# Antibody variants against a Leptospira anti-sigma factor antagonist

Target, the anti-sigma factor antagonist from Leptospira (residues unprefixed): MSGKERVVISLNYEVLNGDHENLRAFLNSHLEGSPSLVVLDLQEVQVLTSIALGALVAFANRLRSQGTRLETVNVSPKLLEIIKIVSLDQTLGIR

Starting antibody Fv (H: for heavy, L: for light, each chain numbered sequentially): VH: EVQLVQSGAEVKKPGESLKISCKGSGYTFAYYSIGWVRQMPGKGLEWMGIIYLLNSFIRYSPSFQGQVTISADKSISTAYLQWSSLKASDTAMYYCARIDAGGIGGFAFDYWGQGTLVTVSS VL: QSVLTQPPSVSGAPGQRVTISCTGSSSNTESFLDVHWYQQLPGTAPKLLIYGDDERPSGVPDRFSGSKSGTSASLAITGLQSEDEADYYCQSLLGRSGDHVFGGGTKLTVL

Backbone model:
Amino acid sequence: MSGKERVVISLNYEVLNGDHENLRAFLNSHLEGSPSLVVLDLQEVQVLTSIALGALVAFANRLRSQGTRLETVNVSPKLLEIIKIVSLDQTLGIR
Amino acid sequence: EVQLVQSGAEVKKPGESLKISCKGSGYTFAYYSIGWVRQMPGKGLEWMGIIYLLNSFIRYSPSFQGQVTISADKSISTAYLQWSSLKASDTAMYYCARIDAGGIGGFAFDYWGQGTLVTVSS
Amino acid sequence: QSVLTQPPSVSGAPGQRVTISCTGSSSNTESFLDVHWYQQLPGTAPKLLIYGDDERPSGVPDRFSGSKSGTSASLAITGLQSEDEADYYCQSLLGRSGDHVFGGGTKLTVL
């Protein structure tokens, strides 16, 4: 599993607080090599807007439709609580 | 401009069914959630339930579980609240409100519909 | 059982400062998230006044402010005006169950 098999996408507020199309383009740019696993890293993020959350869900659904696995890591306890309340923890592949 | 427009007032008899609507405009409907709130005459606000439109997940208040049905049709930006058999005690004002489920707003009800008055009497 | 308790009423004269408290029931099953405040003018729908404990939405005057310490939240209104006469509700989300809870409401009377 070398090269593009596994891709890590580190998210920060600069990317997440941009407009929806820029965030979508940023996420999709990581799929060029057709990875089998995408890892979203939320180490730098404590909150998400509804627009950012919607973009991440749309990205997750795209990966699912393509048979690409998604994992989301380094989710803060408060943000994890929010994600579970809205029942999106399975969709986002929370680890 | 964000708007939530609810269906008009209803006068019903006990045992009748009812479905009221809440149409959102001025924003991307599917990215937000819609909550329903009851206000009985002269009383405070009571949360009834919420539909999270990103995944169509529905959470009911324990007091309203099994008493009402919450649903939505995203293709027309509309949420619904429905009773299969109304009781006189269902007489109240019913509000829909938008919820920012992303965490910045902390699940605040940021925009409210004008309310739908439901009167159930013999 | 999780409850947000508000005084039933408060009053103040024009130009004065009033506060409205919102106290969470402090049992070991309580885990309220941020507190939000709503104003309901007579005959109208509620309006978001404060969110995230202390944030004001665009268009809300800065004479409205919120704070939270422990299980208690407070709404402060300075420079009290006659149009502030309304019902005020606090609301929060329980982090474990995901249930939304409204306080019982406070009627503000401007003397």

All structures and binding effects here are computed predictions, and experiments might show something different.

## Round 1

True or false: mutating H:Tyr52 to Thr and L:Arg96 to Lys would boost predicted affinity.

Result: False; predicted affinity falls sharply. In the starting design, H:Tyr52 rests against the target's Val86, while L:Arg96 only grazes Glu81. The variant cannot be placed reliably on the target, so its contacts are unknown. Losing the aromatic cover over Val86 is a plausible cause, though neither mutation is tested alone. The starting design remains the incumbent.

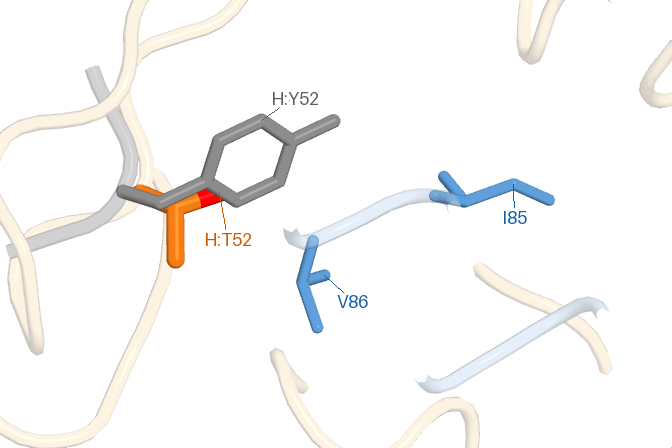
H:Tyr52 to Thr near Ile85 and Val86, with the old side chain gray, the new one orange and target residues blue. Throughout, dashed lines are the polar contacts of just the one model drawn; the description keeps to bonds found in a majority of the models.

## Round 2

How do H:Tyr52 to Ser and H:Gly103 to Leu affect affinity?

Result: Modelled affinity decreases greatly, and the incumbent stays. Beforehand, H:Tyr52 meets Val86 and H:Gly103 forms a backbone-to-backbone hydrogen bond with Leu48; afterward, no dependable binding arrangement emerges. Serine may be too small and polar to replace the ring, and leucine may restrict the heavy chain's CDR3 loop, but the effects cannot be separated.

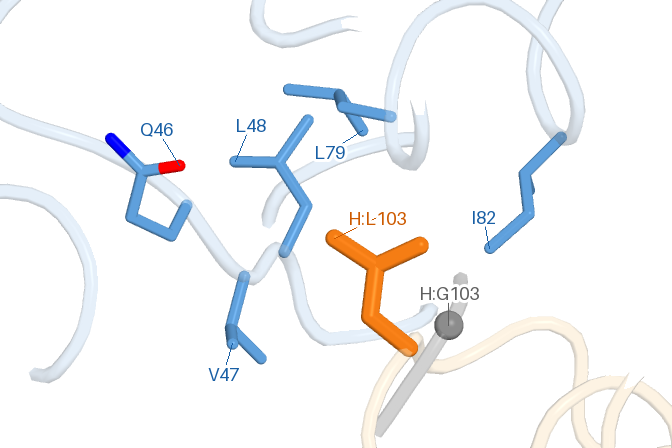
H:Gly103 to Leu, shown with Val47, Leu48, Leu79 and Ile82.

## Round 3

Would H:Asn55 to Ser strengthen the binder's grip?

Result: Yes, predicted binding strengthens, and this variant becomes the incumbent. In heavy CDR2, asparagine hydrogen-bonds to the backbone of Val86 and Ser87 and lies against Leu88. Serine keeps the Val86 bond and nestles against Ser87 and Leu88.

Elsewhere, H:Tyr31 gains contact with Ile51 and H:Leu54 with Val57, while hydrogen bonds from H:Arg59 to Ile85 and H:Ala101 to Ser50 disappear. The smaller polar side chain may let its neighbors settle closer to the target's hydrophobic surface.

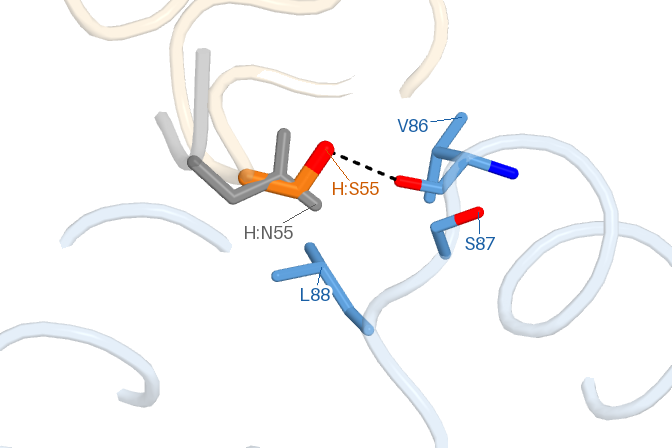
H:Asn55 to Ser beside Val86, Ser87 and Leu88.

## Round 4

What is the expected affinity change for H:Tyr52 to Ala with L:Gly95 to Asp?

Result: A large predicted decrease, so neither is kept. Alanine removes the ring that meets Val86, and aspartate puts a negative charge where glycine lightly brushes Glu81 and Ile85. Lost packing and repulsion from Glu81 could both contribute, but the modelled complex is too uncertain to show new contacts.

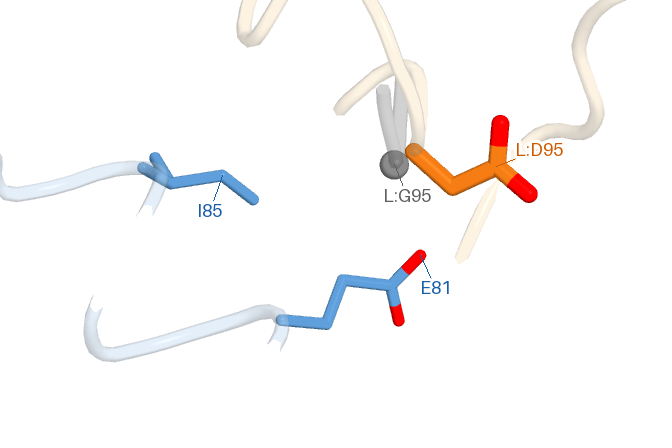
L:Gly95 to Asp near Glu81 and Ile85, with the variant laid onto the earlier design's pose.

## Round 5

True or false: H:Gly106 to Leu with L:Gly95 to Arg would raise affinity.

Result: True, computed affinity goes up, and both mutations enter the incumbent. H:Gly106 has no steady partner, whereas leucine reaches Ile82. In light CDR3, L:Arg95 turns glycine's faint contact with Glu81 into packing and a salt bridge. H:Ile104 loses its contact with Thr49.

Both new side chains suit this target helix, one matching a hydrophobic residue and the other an acidic one, so either or both could account for the gain.

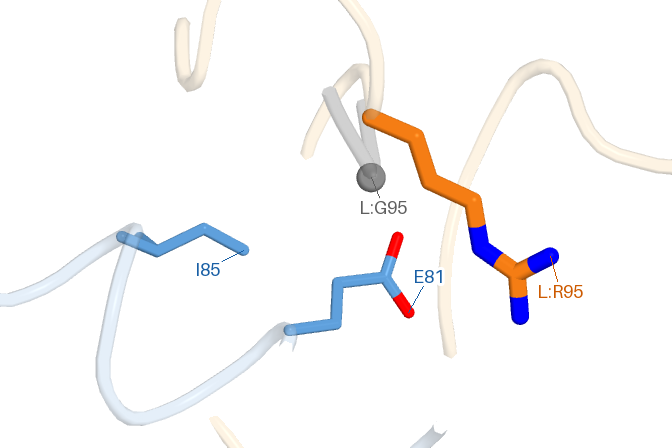
L:Gly95 to Arg beside Glu81 and Ile85.

## Round 6

What effect do H:Leu54 to Gln and H:Phe57 to Tyr have on affinity?

Result: Predicted affinity decreases, and the incumbent holds. H:Leu54 fits against Leu53, Gly54, Val57 and Leu88, but glutamine only skims Leu53 and Leu88. Either ring at H:57 lies against Ser87. The likelier cause is therefore the polar amide, a poor match for that nonpolar patch.

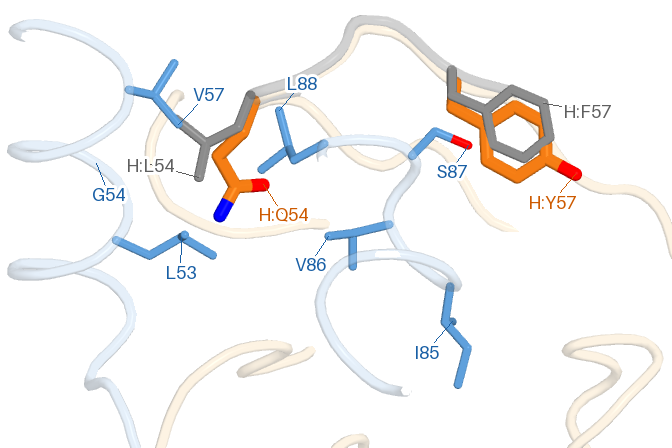
H:Leu54 to Gln and H:Phe57 to Tyr, shown with Leu53, Gly54, Val57, Ser87 and Leu88.

## Round 7

Would H:Gly103 to Arg and L:Leu33 to Phe tighten the binder's hold?

Result: Yes, modelled binding strengthens, and the pair is carried forward. H:Arg103 gives up glycine's backbone bond with Leu48 and leans on Val47. In light CDR1, leucine only grazes Glu81 and Ile85, whereas phenylalanine sits against both and against Ile82.

H:Ile104 also gains Leu79 and Ile82, while H:Leu106 leaves Ile82. Better hydrophobic coverage of this helix may explain the improvement, though neither mutation can be credited alone.

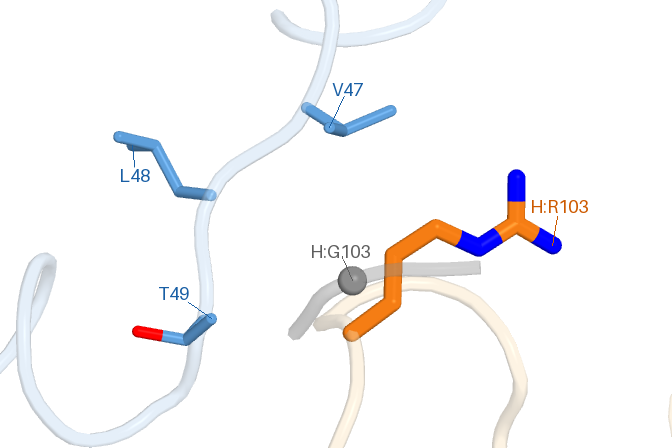
H:Gly103 to Arg beside Val47, Leu48 and Thr49.

## Round 8

What affinity change is expected from H:Thr28 to Tyr with L:Arg95 to Tyr?

Result: None to speak of is predicted, so the incumbent stays. In heavy CDR1, H:Thr28 makes no lasting contact, but tyrosine hydrogen-bonds to His20 and rests against it and Ile51. L:Tyr95 still touches Glu81 but cannot form the salt bridge, and L:Phe33 loses Glu81. A gain at one site may offset a loss at the other, or both may matter little.

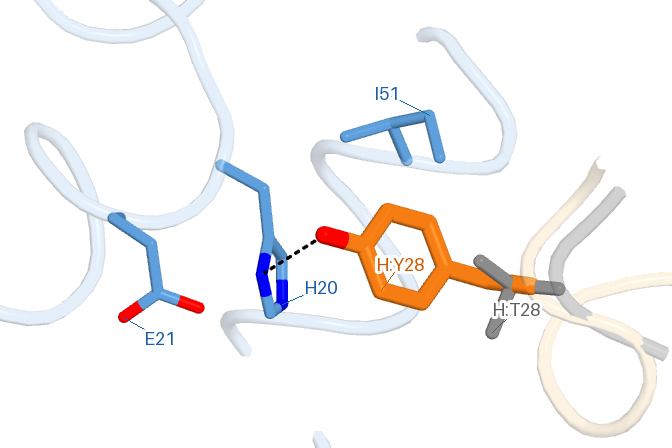
H:Thr28 to Tyr near His20, Glu21 and Ile51.

## Round 9

True or false: H:Ile104 to Gly would improve affinity.

Result: False; predicted affinity drops steeply, and isoleucine is retained. H:Ile104 sits among Leu48, Ser50, Leu53, Leu79 and Ile82, and its backbone hydrogen-bonds to that of Leu48. Glycine merely brushes Val47, and H:Arg103 loses its own contact there. This single mutation suggests that isoleucine anchors heavy CDR3 in a largely hydrophobic site between the target's helices.

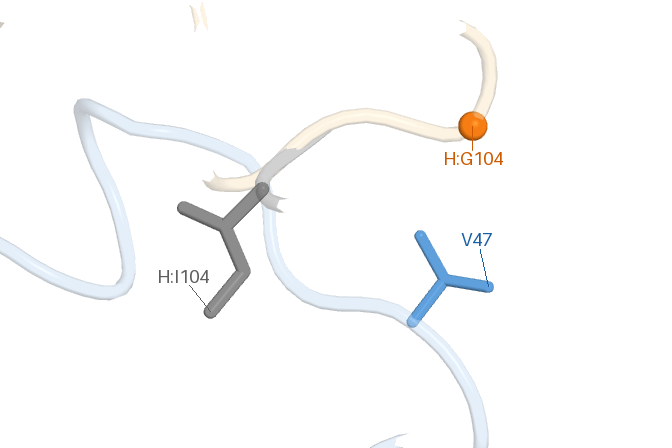
H:Ile104 to Gly near Val47, with the old binder laid onto the new pose.

## Round 10

How does affinity respond to H:Leu54 to Tyr and H:Ala101 to Thr?

Result: Computed affinity decreases greatly, and both are set aside. H:Tyr54 keeps Leu88 and reaches Val86, but abandons leucine's contacts with Leu53, Gly54 and Val57. H:Ser55 also loses Ser87. Where H:Ala101 scarcely meets Thr49 and Ser50, threonine forms hydrogen bonds with Ser50. These apparently cannot make up for a poorly fitting ring, although threonine could carry a cost of its own.

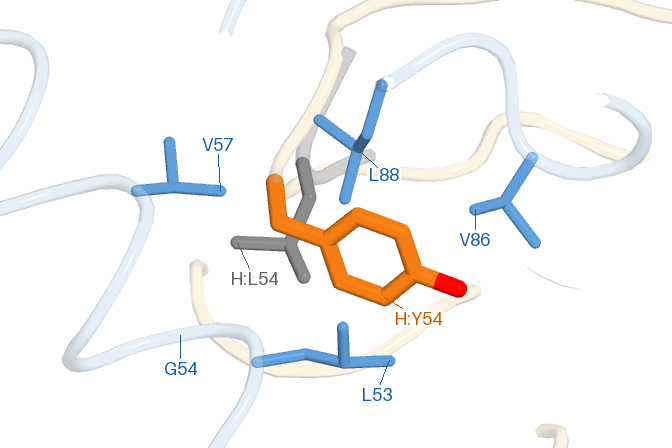
H:Leu54 to Tyr among Leu53, Gly54, Val57, Val86 and Leu88.

## Round 11

Would H:Ile104 to Arg with H:Phe107 to Tyr strengthen binding?

Result: No, the predicted grip is far weaker, and the incumbent stands. Arginine finds no stable partner, forfeiting isoleucine's hydrophobic contacts and its backbone bond with Leu48. At H:107, the ring keeps Val86 and trades Ile85 for Ile82. Putting a charge at the nonpolar anchor looks like the greater disruption, though this pair alone cannot establish that.

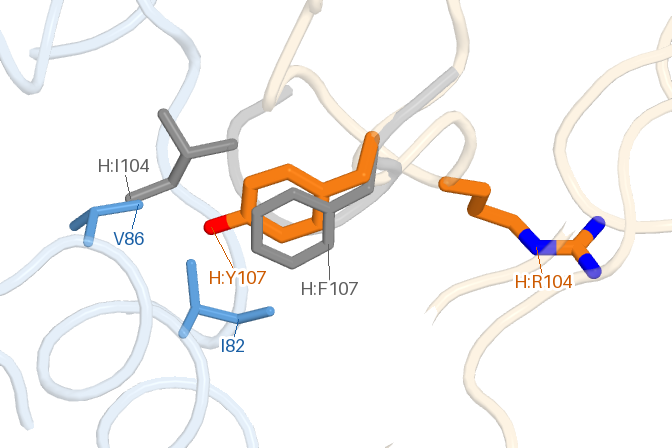
H:Ile104 to Arg and H:Phe107 to Tyr with Ile82 and Val86, the old binder laid onto the new pose.

## Round 12

What is the expected affinity change for H:Phe107 to Arg?

Result: A large computed decrease, so phenylalanine stays. Its ring, in heavy CDR3, presses against Ile85 and Val86, whereas arginine makes only glancing contact with these and Ile82. The aliphatic side chains offer nothing to balance a positive charge, which probably explains their preference for a nonpolar ring.

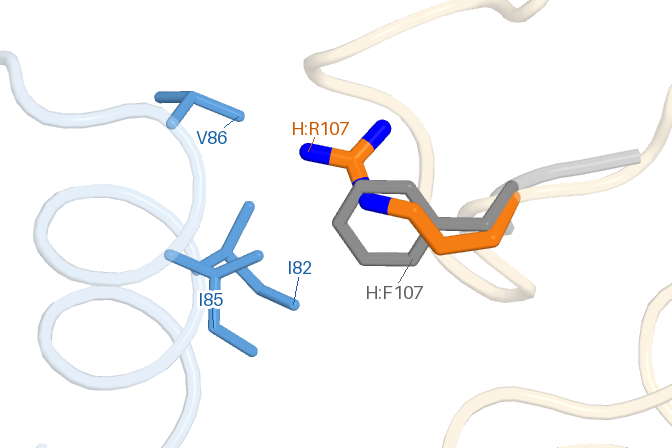
H:Phe107 to Arg beside Ile82, Ile85 and Val86.

## Round 13

True or false: H:Tyr52 to Trp with H:Arg103 to Leu would boost affinity.

Result: False; modelled affinity falls a long way, and neither is adopted. Tryptophan meets Val86 as tyrosine does. H:Leu103 loses arginine's contact with Val47 and hardly reaches Leu48 and Ile82. H:Ile104 also pulls away from Leu79 and Ile82, and H:Arg59 loses its bond to the Ile85 backbone, which the incumbent has regained. The disturbed anchor may explain the decline, but either mutation could be responsible.

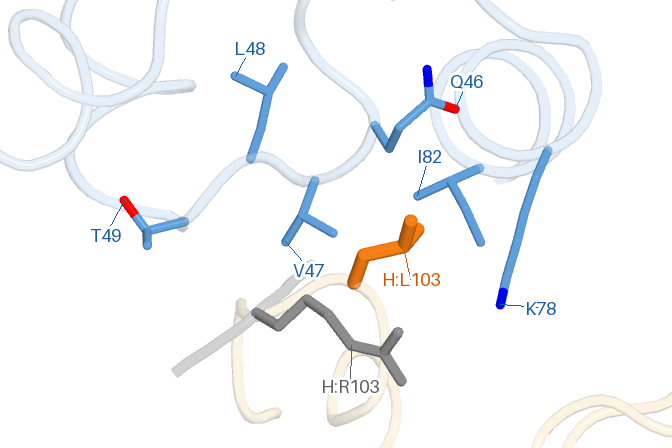
H:Arg103 to Leu, shown with Val47, Leu48, Thr49 and Ile82.

## Round 14

What effect does H:Ile104 to Arg have by itself?

Result: Predicted affinity decreases sharply, leaving the incumbent in place. Arginine again makes no steady contact, losing the Leu48 backbone bond and the packing against Leu48, Ser50, Leu53, Leu79 and Ile82. H:Leu106 returns to Ile82 without rescuing the variant. This mutation is thus enough for a loss like that in round 11, probably because the site accommodates a long, charged group poorly.

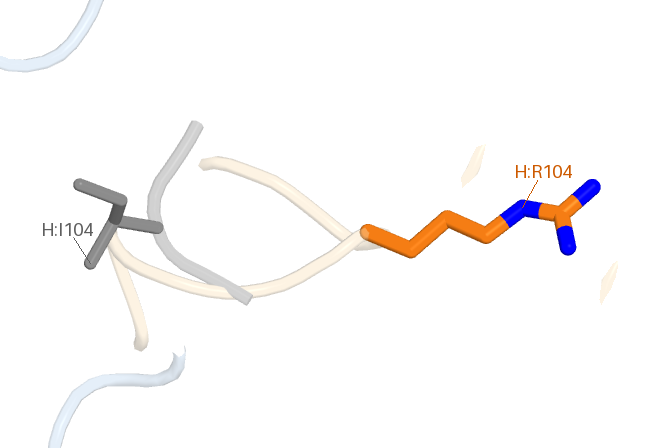
H:Ile104 to Arg, with the old binder laid onto the new pose and no target residue close enough to draw.

## Round 15

Would H:Tyr31 to Ile and H:Ser55 to Phe give a firmer grip?

Result: No, computed binding is much weaker, and the pair is dropped. H:Tyr31 hydrogen-bonds to His20 and lies against His20, Ile51 and Gly54; isoleucine retains only Ile51. H:Phe55 contacts Leu53, Val86 and Leu88 but lacks serine's bond to the Val86 backbone.

H:Leu54 loses Leu53 and Val57, and H:Tyr32 loses Ser50, although H:Gly102 gains a backbone bond with Ser50. Both the lost side-chain hydrogen bonds and crowding of H:Leu54 may contribute.

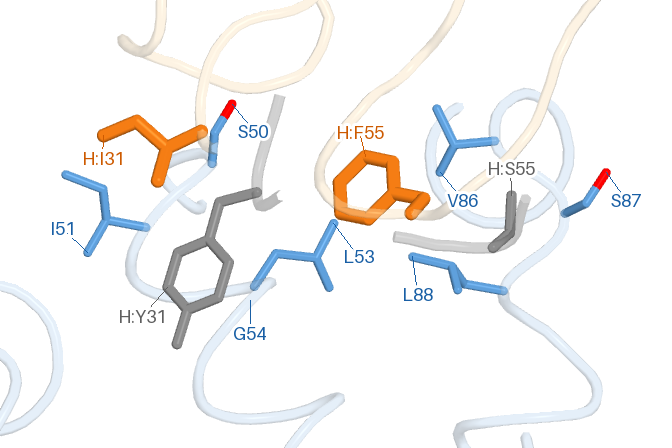
H:Ser55 to Phe and H:Tyr31 to Ile, shown with Ile51, Leu53, Gly54, Val86 and Leu88.

## Round 16

What change in affinity is expected for H:Phe57 to Gly?

Result: Essentially none is predicted, and the incumbent is kept. Phenylalanine rests on Ser87, while glycine has no consistent contact. A ring lying against a small, polar loop residue apparently adds little, so a visible contact need not be an important one.

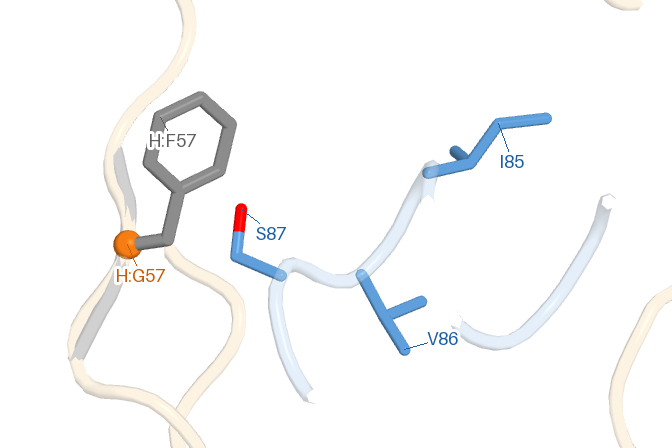
H:Phe57 to Gly near Ile85, Val86 and Ser87.

## Round 17

True or false: H:Arg59 to His with H:Gly102 to Thr would increase affinity.

Result: False; modelled affinity stays about level, and the incumbent remains. Histidine loses arginine's hydrogen bond to the Ile85 backbone and finds no replacement. Threonine, like glycine, only skims Thr49. The H:Arg59 bond seems dispensable, consistent with its loss during the improvement in round 3.

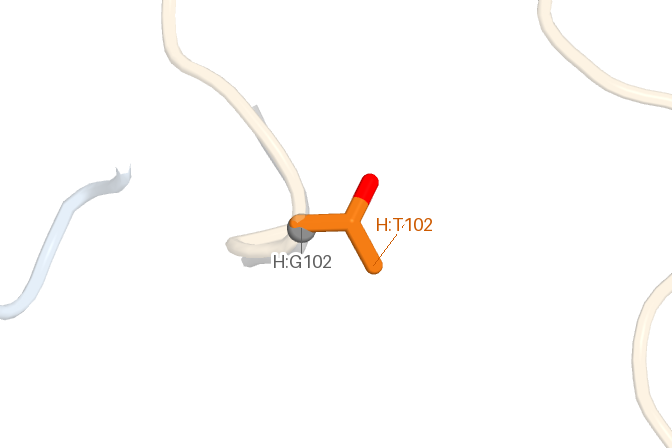
H:Gly102 to Thr, with no target residue near enough to be drawn.

## Round 18

How does H:Leu54 to Tyr alone affect affinity?

Result: Predicted affinity decreases greatly, so leucine stays. Tyrosine keeps Leu53 and Leu88 and adds Val86, but loses Gly54 and Val57. H:Ser55 also slips off Ser87 and H:Phe107 off Ile85, while L:Phe33 picks up Lys78. The mutation is damaging even without its partner from round 10, probably because the larger, rigid ring cannot fit where branched leucine does.

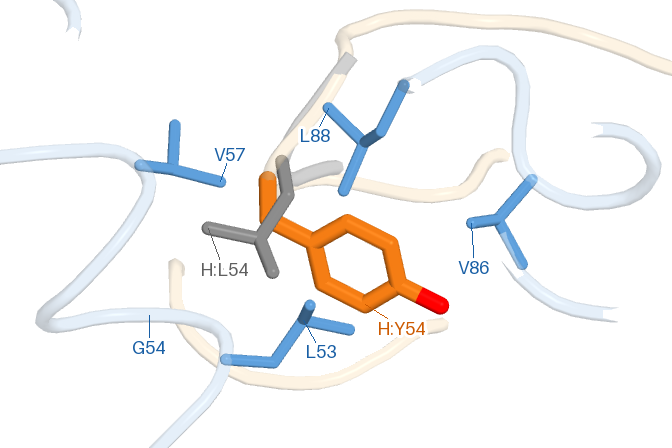
H:Leu54 to Tyr, shown with Leu53, Gly54, Val57, Val86 and Leu88.

## What this target wants from a binder

The best design is the incumbent from round 7, predicted to bind far better than the start. It carries H:Asn55 to Ser, H:Gly103 to Arg, H:Gly106 to Leu, L:Leu33 to Phe and L:Gly95 to Arg.

Its sequence: VH: EVQLVQSGAEVKKPGESLKISCKGSGYTFAYYSIGWVRQMPGKGLEWMGIIYLLSSFIRYSPSFQGQVTISADKSISTAYLQWSSLKASDTAMYYCARIDAGRIGLFAFDYWGQGTLVTVSS VL: QSVLTQPPSVSGAPGQRVTISCTGSSSNTESFFDVHWYQQLPGTAPKLLIYGDDERPSGVPDRFSGSKSGTSASLAITGLQSEDEADYYCQSLLRRSGDHVFGGGTKLTVL

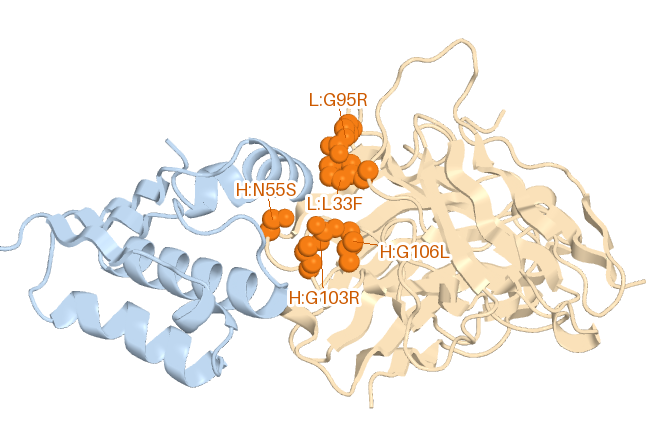
The whole final complex, with the target pale blue, the binder pale orange and side chains that differ from the start as orange spheres.

The predictions favor well-fitted hydrophobic side chains at the core: H:Ile104 among Leu48, Leu53, Leu79 and Ile82; H:Leu54 against Leu53, Gly54, Val57 and Leu88; and H:Phe107 over Ile85 and Val86. Single mutations support each of these, along with a small hydrogen-bonding serine at H:55.

Paired mutations give more tentative support to tyrosines at H:31 and H:52, arginine at H:103, leucine at H:106, phenylalanine at L:33 and an arginine at L:95 facing Glu81. H:Phe57 and H:Arg59 appear replaceable.

The predictions argue against arginine at H:104 or H:107, glycine at H:104, and tyrosine or probably glutamine at H:54. Every variant that replaces H:Tyr52 also fares far worse, though always alongside another mutation. Overall, they favor preserving the snug nonpolar core and adding complementary contacts around it.